Student: The target is a protein from Candidatus Nanohaloarchaea with a ferredoxin-like fold resembling that of large ribosomal subunit protein uL30. Its site combines a helical face near the C terminus with glycine-rich loops. The binder is an antibody Fv, numbered sequentially along each chain.

The target sequence is: MIAAVRVRGPLDNHPDIENTLQSLGLEKQNQFVVLDDKESTRGMLRKAKDFIAYGEIDEDTVKHMNLETGRTYSPGPPSGGYGDTRSSHGQGGILGKNPEVKDILEAMV

The starting design is: VH: EVQLVESGGGLVQPGGSLRLSCAASGFSLRVFAISWVRQAPGKGLEWVSVIGANGNTYYADSVKGRFTISRHNSKNTLYLQMNSLRAEDTAVYYCARDTKKSAVWGQGTTVTVSS VL: DIVMTQSPSFLSASVGDRVTITCRASQGVDSDYLAWYQQKPGKAPKLLIYAASNLQSGVPSRFSGSGSGTEFTLTISSLQPEDFATYYCQQSDEYGRETFGQGTKLEIK

Computed backbone of the complex, before any changes:
Amino acid sequence: MIAAVRVRGPLDNHPDIENTLQSLGLEKQNQFVVLDDKESTRGMLRKAKDFIAYGEIDEDTVKHMNLETGRTYSPGPPSGGYGDTRSSHGQGGILGKNPEVKDILEAMV
Amino acid sequence: EVQLVESGGGLVQPGGSLRLSCAASGFSLRVFAISWVRQAPGKGLEWVSVIGANGNTYYADSVKGRFTISRHNSKNTLYLQMNSLRAEDTAVYYCARDTKKSAVWGQGTTVTVSS
Amino acid sequence: DIVMTQSPSFLSASVGDRVTITCRASQGVDSDYLAWYQQKPGKAPKLLIYAASNLQSGVPSRFSGSGSGTEFTLTISSLQPEDFATYYCQQSDEYGRETFGQGTKLEIK
């Protein structure tokens, strides 16, 4: 399963990016979703990588957090905010494929 | 297994300095808001300081200007630099990861400020 | 700062008794940010109740919480010997301005 968190809002984004985020169920900043791990889903996540943090999440965590796949959640931002929302995980920020996504969800709920 | 472990406590004279450490395991410390909470002997819990994932820091009025919270992300470690220590700073110091739905606390480290 | 005042400060009760501890806030607290902790001598505090009424995983069902606004309660429905401890309420409604109640020491007769 893949979790995805929208960390950047819709202002001034290319229509293709907003359409992709909408197809993922991520219409607003601070929403998250748990998705089945499919090639089409990964393609959409890569296309929107500059606006989201996403990564693998195990079934035990999904059950522990009482989450349903395909459902959009709007918990608001984490207490204490996000880390750097303008850089990828590889550059020290949070964007794109991010092994810390489970921790980010835990901090938001 | 999620864990926080404090260290660096000890005996120090009034006006002295001490640095506490809090090592995190099982999670990325930089993702969460992490706090220091203290408890003087025979007294209740007192919040001391917090650092957010966004890097913003906050302090209780009793320690403002004397204590500095910081973290080292690659070491997954939180710090509390305590300067100009006073007798009333004598306490067990805990670090805590506190979210709406969960709390992780360390075992505490003891600071004694005495002549 | 929001002052949290607990009553009673000390409580002595028998195994099997129903026990109620009250926490009053000097101003309104969003119940999502009200927690109850248990602390045994020489140990770190343990979270019992989050968001005023939700039982933390692994906490016995004899513990419950309720309340809103300025008044919150912790109830132990059938006191057990292991419930000998000090209990604290905590508010975190304003990030960076957390406060704890003064504590309620529960002694088992």
């Amino acid at each position: 399963m893949i979790a995805a968190v929208r960390v950047r809002g819709p202002l001034d984004n290319h229509p293709d990016i907003e359409n992709t985020l909408q197809s993922l169920g991520l219409e607003k900043q601070n929403q998250f979703v748990v998705l089945d791990d499919k090639e089409s889903t990964r393609g959409m996540l890569r296309k929107a990588k500059d606006f989201i943090a996403y990564g693998e999440i195990d079934e035990d965590t999904v059950k522990h957090m009482n989450l349903e796949t395909g459902r959009t959640y709007s918990p608001g931002p984490p207490s204490g905010g996000y880390g750097d929302t303008r850089s990828s995980h590889g550059q020290g920020g949070i964007l794109g494929k991010n092994p810390e996504v489970k921790d980010i969800l835990e901090a938001m709920v | 297994e999620v864990q926080l472990v404090e260290s660096g406590g000890g005996l120090v004279q009034p006006g002295g300095s001490l640095r506490l450490s809090c090592a995190a395991s099982g999670f990325s410390l930089r993702v969460f808001a992490i706090s220091w909470v203290r408890q003087a002997p025979g007294k209740g819990l007192e919040w001391v300081s917090v650092i957010g994932a966004n890097g913003n820091t906050y302090y209780a009025d009793s320690v403002k200007g004397r204590f500095t919270i910081s973290r080292h992300n690659s070491k997954n470690t939180l710090y509390l630099q305590m300067n100009s220590l006073r007798a009333e700073d004598t306490a067990v110091y805990y670090c805590a990861r506190d979210t709406k739905k969960s709390a992780v606390w360390g075992q505490g480290t003891t600071v004694t400020v005495s002549s | 700062d929001i002052v949290m005042t607990q009553s009673p400060s000390f409580l002595s009760a028998s195994v099997g008794d129903r026990v109620t501890i009250t926490c009053r806030a000097s101003q309104g607290v969003d119940s999502d940010y009200l927690a109850w902790y248990q602390q045994k001598p020489g140990k770190a505090p343990k979270l019992l109740i989050y968001a005023a009424s939700n039982l933390q995983s692994g906490v016995p069902s004899r513990f419950s919480g309720s309340g809103s606004g300025t008044e919150f309660t912790l109830t132990i429905s059938s006191l057990q010997p292991e419930d000998f401890a000090t209990y604290y309420c905590q508010q975190s409604d304003e990030y960076g301005r957390e406060t704890f109640g003064q504590g309620t020491k529960l002694e088992i007769k």

How do they meet?

Tutor: Every structure and outcome here is a prediction from a modeled interface, not a measurement. Heavy-chain Ser28, Arg30, Val31, Phe32 and Arg97 engage the helix carrying target Glu100, Asp103 and Glu106. Heavy-chain Ala53 and Asn54 and light-chain Tyr95 meet the loop around target Gly80, while heavy-chain Lys100 and Lys101 rest against target Val109.

Student: What does heavy-chain K100Y, in CDR-H3, do?

Tutor: It is expected to hurt greatly. Lysine lies against target Val109, but with tyrosine no reliable binding pose emerges. A rigid ring may fit poorly where a flexible, charged chain sits. The starting sequence remains the working design.

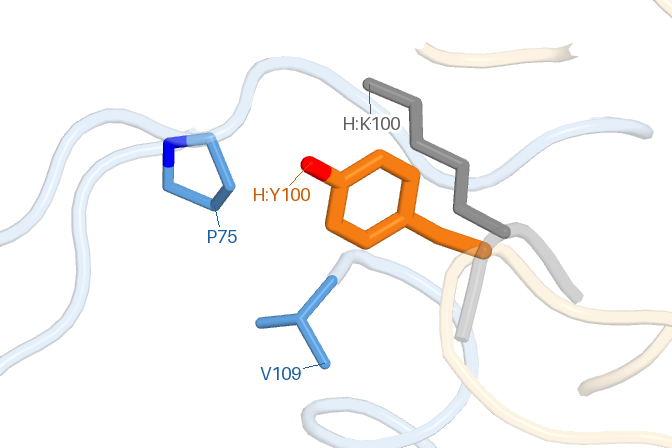
Heavy-chain K100Y is laid onto the earlier pose near target Pro75 and Val109, with the old side chain gray, the new one orange and target residues blue. Only one of the repeated predictions is pictured each time, with dashes for its possible hydrogen bonds; some don't hold up in repeat predictions, and the text doesn't count them.

Student: And next door, heavy-chain K101R?

Tutor: This substitution is expected to enhance affinity, and it enters the working design. Both side chains are positive and lean on target Val109. Arginine's broader tip may fit better, though the contacts show no difference.

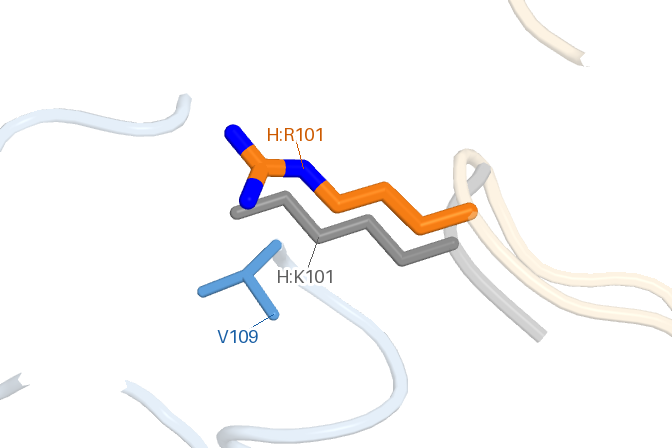
Heavy-chain K101R is shown beside target Val109.

Student: How about heavy-chain R30I, in CDR-H1?

Tutor: It is computed to be highly unfavorable. Arginine forms a salt bridge with target Glu100 and hydrogen bonds to the backbone of target Gly92 and Gly93. Isoleucine's side chain can do neither, which probably explains why the variant cannot be placed with confidence.

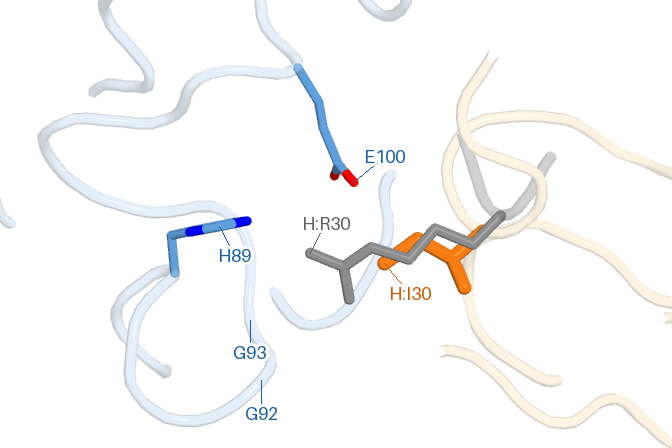
Heavy-chain R30I is shown with target His89, Gly92, Gly93 and Glu100.

Student: What about heavy-chain R30V?

Tutor: Valine is expected to reduce affinity sharply, again leaving the pose uncertain. Like isoleucine, it is branched and nonpolar, with nothing to replace arginine's bonds to the target's carboxylate and backbone. Heavy-chain Arg30 stays.

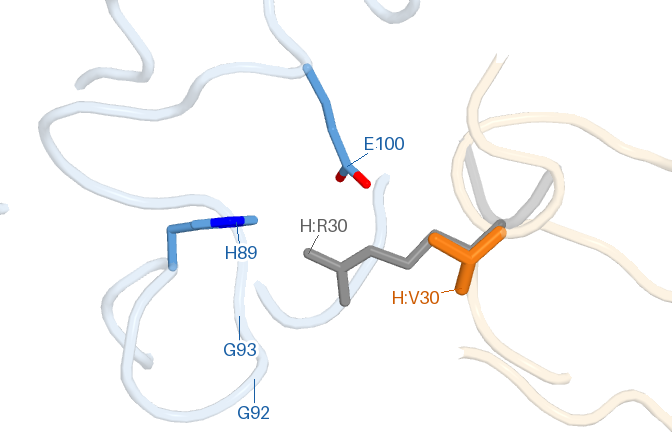
Heavy-chain R30V appears with target His89, Gly92, Gly93 and Glu100.

Student: What happens with light-chain Y95F, in CDR-L3?

Tutor: It is expected to help and is carried forward. In the working design, tyrosine rests on target Gly80, whereas phenylalanine lies against target Ser79 as well. Removing the hydroxyl may let the ring settle more easily along this loop.

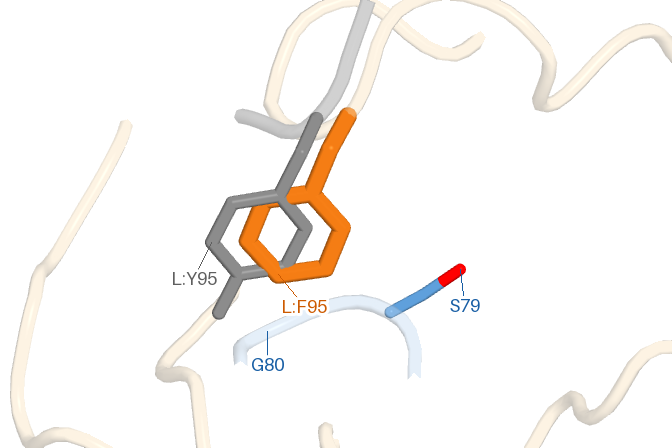
Light-chain Y95F is shown beside target Ser79 and Gly80.

Student: And heavy-chain N54G, in CDR-H2?

Tutor: That is expected to hurt badly. Asparagine makes backbone-to-backbone hydrogen bonds with target Gly80 and Tyr82, and its side chain also bonds to the backbone of that glycine. The variant has no dependable pose, perhaps because it loses the amide and loosens the binder's loop.

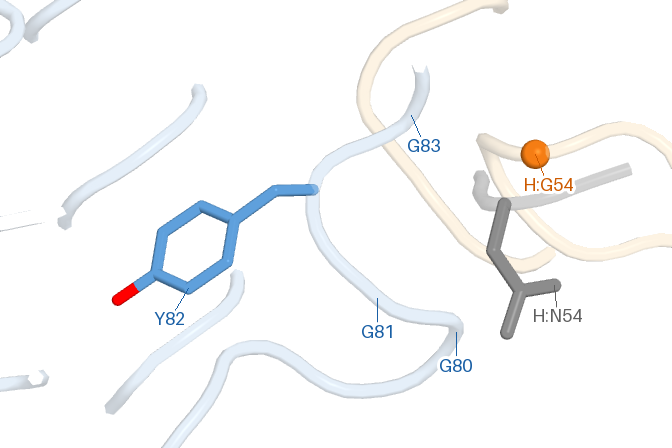
Heavy-chain N54G is shown with target Gly80, Gly81, Tyr82 and Gly83.

Student: What does heavy-chain A53L do?

Tutor: It is computed to be strongly unfavorable. Alanine sits against target Tyr82 while its backbone hydrogen bonds to that of target Gly80. Leucine yields no convincing complex, and its bulk plausibly prevents so close an approach. Alanine is retained.

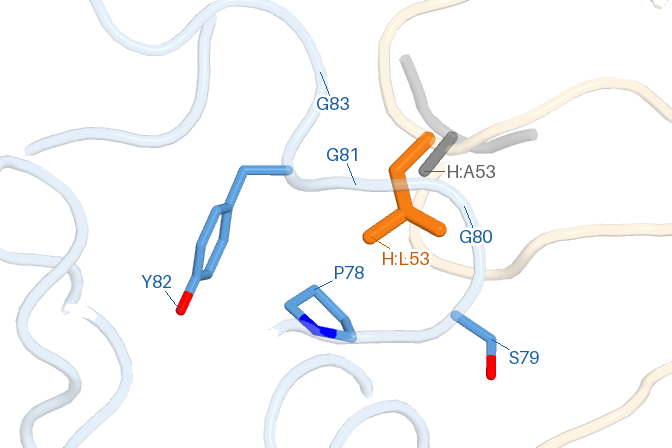
Heavy-chain A53L appears beside the target loop from Pro78 to Gly83.

Student: How does heavy-chain R30Q fare?

Tutor: Glutamine is expected to reduce affinity, so arginine stays. It touches and hydrogen bonds to target Glu100, but the salt bridge and the bonds to target Gly92 and Gly93 are gone. Taken with isoleucine and valine, this suggests that polarity does part of the job, while charge and reach supply the rest.

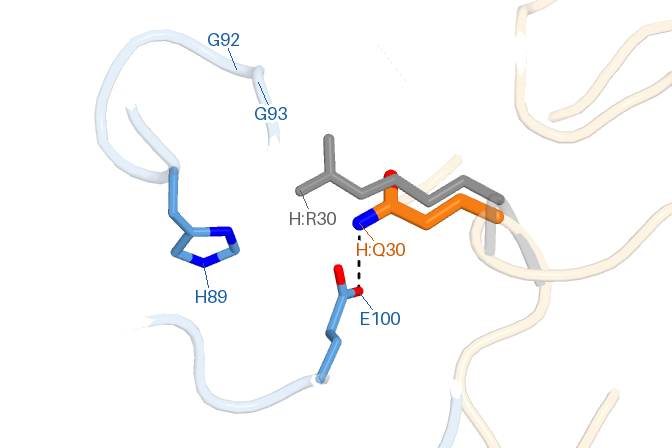
Heavy-chain R30Q is shown with target His89, Gly92, Gly93 and Glu100.

Student: What about heavy-chain K100V?

Tutor: It is expected to hurt severely and is set aside. Lysine contacts target Val109, whereas the valine variant has no trustworthy pose. A nonpolar neighbor might seem to invite valine, but lysine's length or charge apparently matters more.

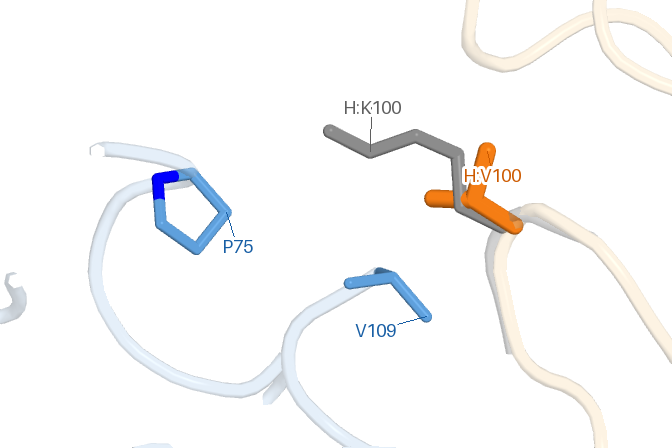
Heavy-chain K100V appears with target Pro75 and Val109.

Student: And heavy-chain T99S, in CDR-H3?

Tutor: This is computed to be neutral, and threonine stays. Threonine only grazes target Glu106, Ala107 and Val109, and serine still grazes the glutamate and valine. The missing methyl group seems to contribute little.

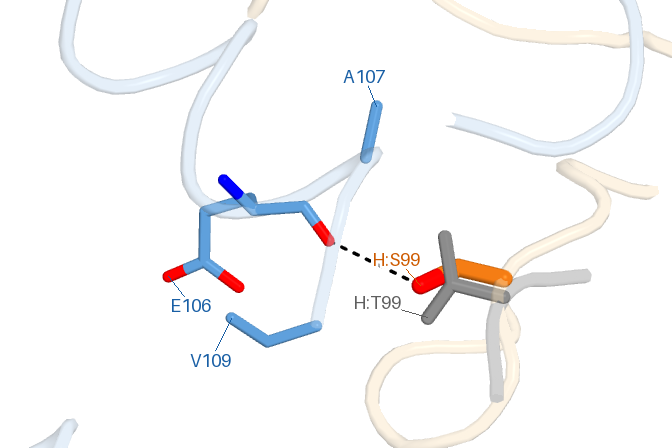
Heavy-chain T99S is shown with target Glu106, Ala107 and Val109.

Student: What happens with light-chain Y33R, in CDR-L1?

Tutor: The substitution is computed to be favorable and joins the working design. Tyrosine scarcely reaches target Ser79, while arginine hydrogen bonds to it, probably aided by its long, flexible side chain. Elsewhere, heavy-chain Arg30 gains a hydrogen bond to target His89, so some of the benefit may be indirect.

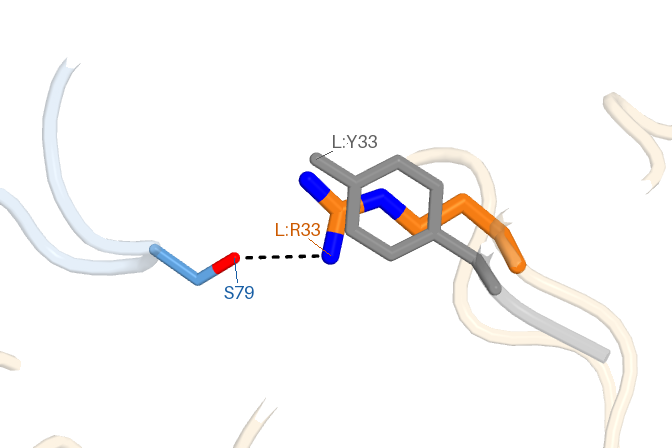
Light-chain Y33R is shown beside target Ser79.

Student: How about heavy-chain N54I?

Tutor: Isoleucine is expected to reduce affinity greatly. Asparagine bonds to target Gly80 and Tyr82 and rests against target Gly81, but this variant cannot be positioned reliably. Glycine and isoleucine both lack the amide, suggesting that its hydrogen bond, or the loop shape asparagine supports, is important.

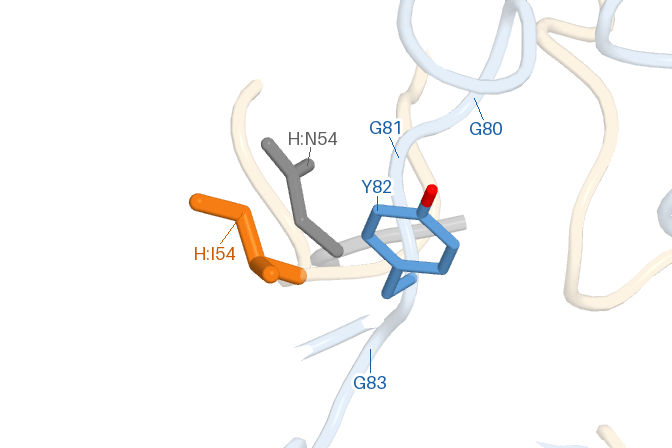
Heavy-chain N54I appears with target Gly80, Gly81, Tyr82 and Gly83.

Student: What does heavy-chain F32Y, in CDR-H1, do?

Tutor: It is expected to hurt, so phenylalanine is kept. Both rings lie against target Asp103, Glu106 and Ala107, and tyrosine adds a hydrogen bond to the aspartate. The contacts alone do not explain the loss. Possibly the new bond fails to repay the cost of stripping water from the hydroxyl and carboxylate.

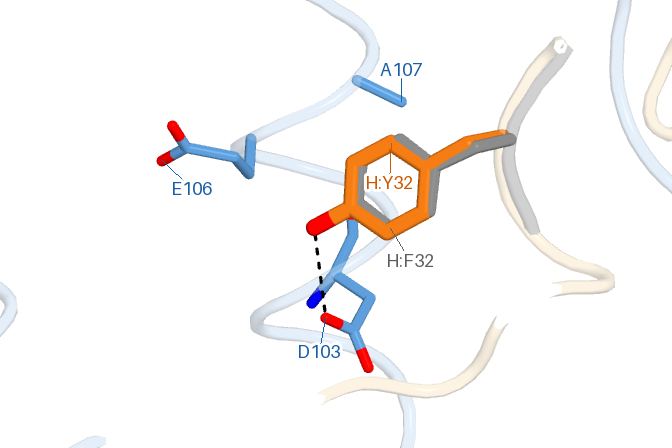
Heavy-chain F32Y is shown with target Asp103, Glu106 and Ala107.

Student: And light-chain F95S?

Tutor: Affinity is expected to stay about the same, and phenylalanine remains. The ring covers target Ser79 and Gly80, while serine only brushes the glycine. That packing therefore looks dispensable, and the earlier gain may owe more to removing tyrosine than to adding ring contact.

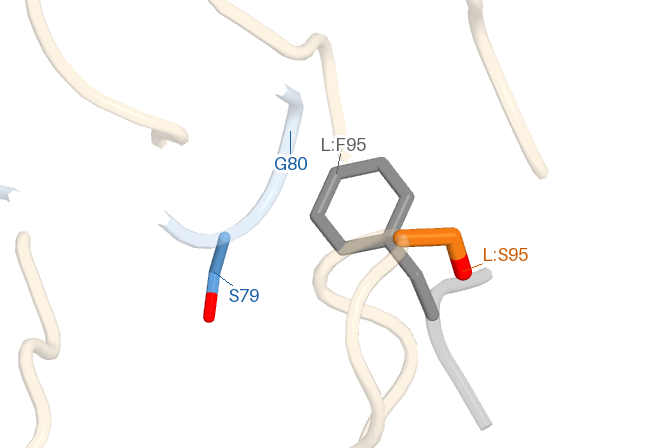
Light-chain F95S appears beside target Ser79 and Gly80.

Student: What about light-chain E98L, in CDR-L3?

Tutor: It is expected to enhance affinity, and the working design takes it on. Neither glutamate nor leucine keeps a steady contact with the target, but the backbone of light-chain Asp93 gains a hydrogen bond to target Ser79. The effect is presumably indirect, through loop shape or the removal of a negative charge.

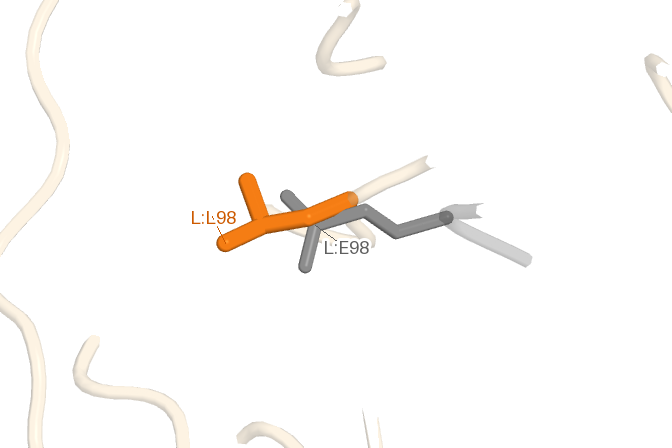
Light-chain E98L is shown with no target residue close enough to be drawn.

Student: How does heavy-chain K100H fare?

Tutor: It is computed to be unfavorable and is not kept. In the working design, lysine hydrogen bonds to the backbone of target Pro75 as well as resting on target Val109. Histidine loses that bond and only skims target Ser79, Met108 and Val109. As with tyrosine and valine, the likely shortfall is the lack of a long, flexible chain ending in an amine.

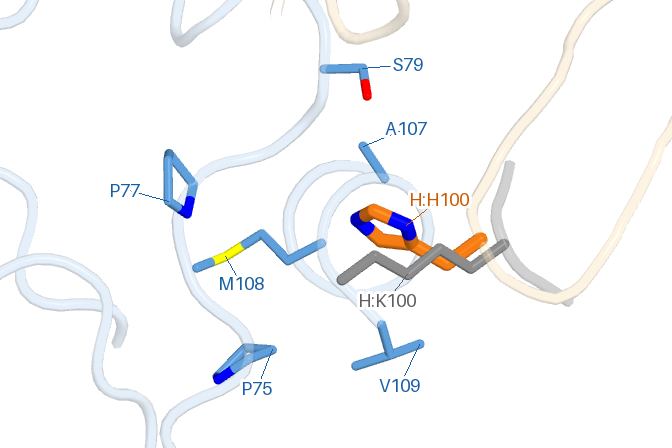
Heavy-chain K100H is shown with target residues including Pro75, Ser79, Met108 and Val109.

Student: And light-chain F95L?

Tutor: It is expected to make little difference, so phenylalanine stays. The ring now makes only glancing contact with target Gly80, and leucine does the same. This agrees with the serine variant in suggesting that no ring is needed here.

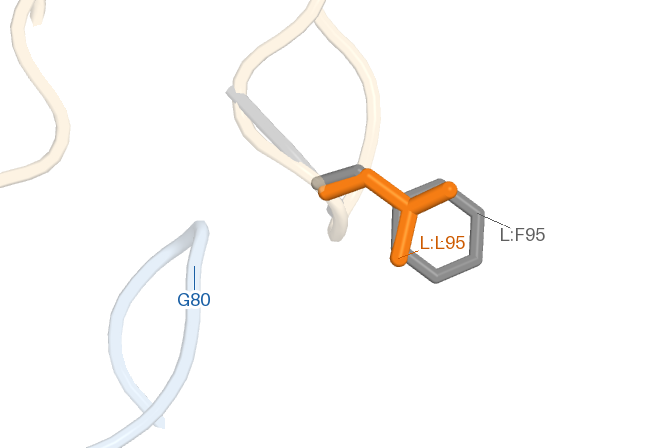
Light-chain F95L appears beside target Gly80.

Student: Which design comes out best overall?

Tutor: The one combining heavy-chain K101R with light-chain Y33R/Y95F/E98L. It is computed to be far more favorable than the start, and its interface is predicted with confidence. Beyond the starting contacts, light-chain Arg33 and Asp93 hydrogen bond to target Ser79, and light-chain Glu94 pairs backbones with target Gly80. Heavy-chain Lys100 bonds to target Pro75, and heavy-chain Ser102 to target Glu106.

Its sequence is: VH: EVQLVESGGGLVQPGGSLRLSCAASGFSLRVFAISWVRQAPGKGLEWVSVIGANGNTYYADSVKGRFTISRHNSKNTLYLQMNSLRAEDTAVYYCARDTKRSAVWGQGTTVTVSS VL: DIVMTQSPSFLSASVGDRVTITCRASQGVDSDRLAWYQQKPGKAPKLLIYAASNLQSGVPSRFSGSGSGTEFTLTISSLQPEDFATYYCQQSDEFGRLTFGQGTKLEIK

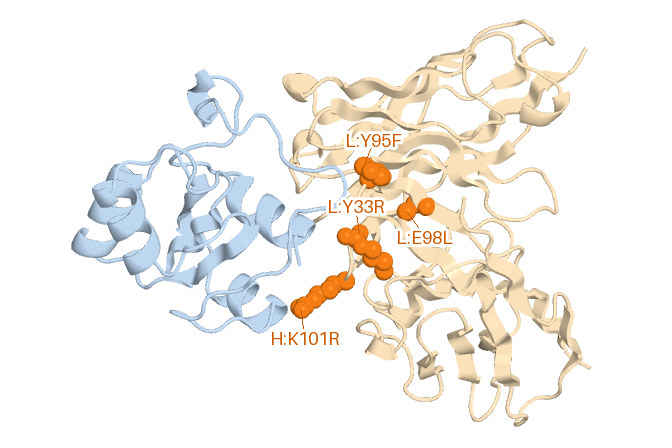
The whole final complex shows the target in pale blue and the binder in pale orange, with side chains that differ from the start as orange spheres.

Student: So what does this target want from a binder?

Tutor: Along the target's acidic helix, the predictions favor heavy-chain Arg30, for its charge and reach, and the nonpolar ring of heavy-chain Phe32. Heavy-chain Ser28, Val31 and Arg97 also carry contacts there, though no variant tests them. Near target Val109, the preference is for long, positive side chains: heavy-chain Lys100 and Arg101.

At the loop around target Gly80, the predictions favor close backbone pairing, with small heavy-chain Ala53, the amide of heavy-chain Asn54 and a hydrogen bond from light-chain Arg33. Light-chain position 95 accepts phenylalanine, serine or leucine, and light-chain position 98 does better with leucine than glutamate.

They argue against shortening or neutralizing heavy-chain Arg30 or Lys100, putting leucine's bulk at heavy-chain Ala53, removing the amide of heavy-chain Asn54, and using tyrosine at heavy-chain position 32 or light-chain positions 33 and 95.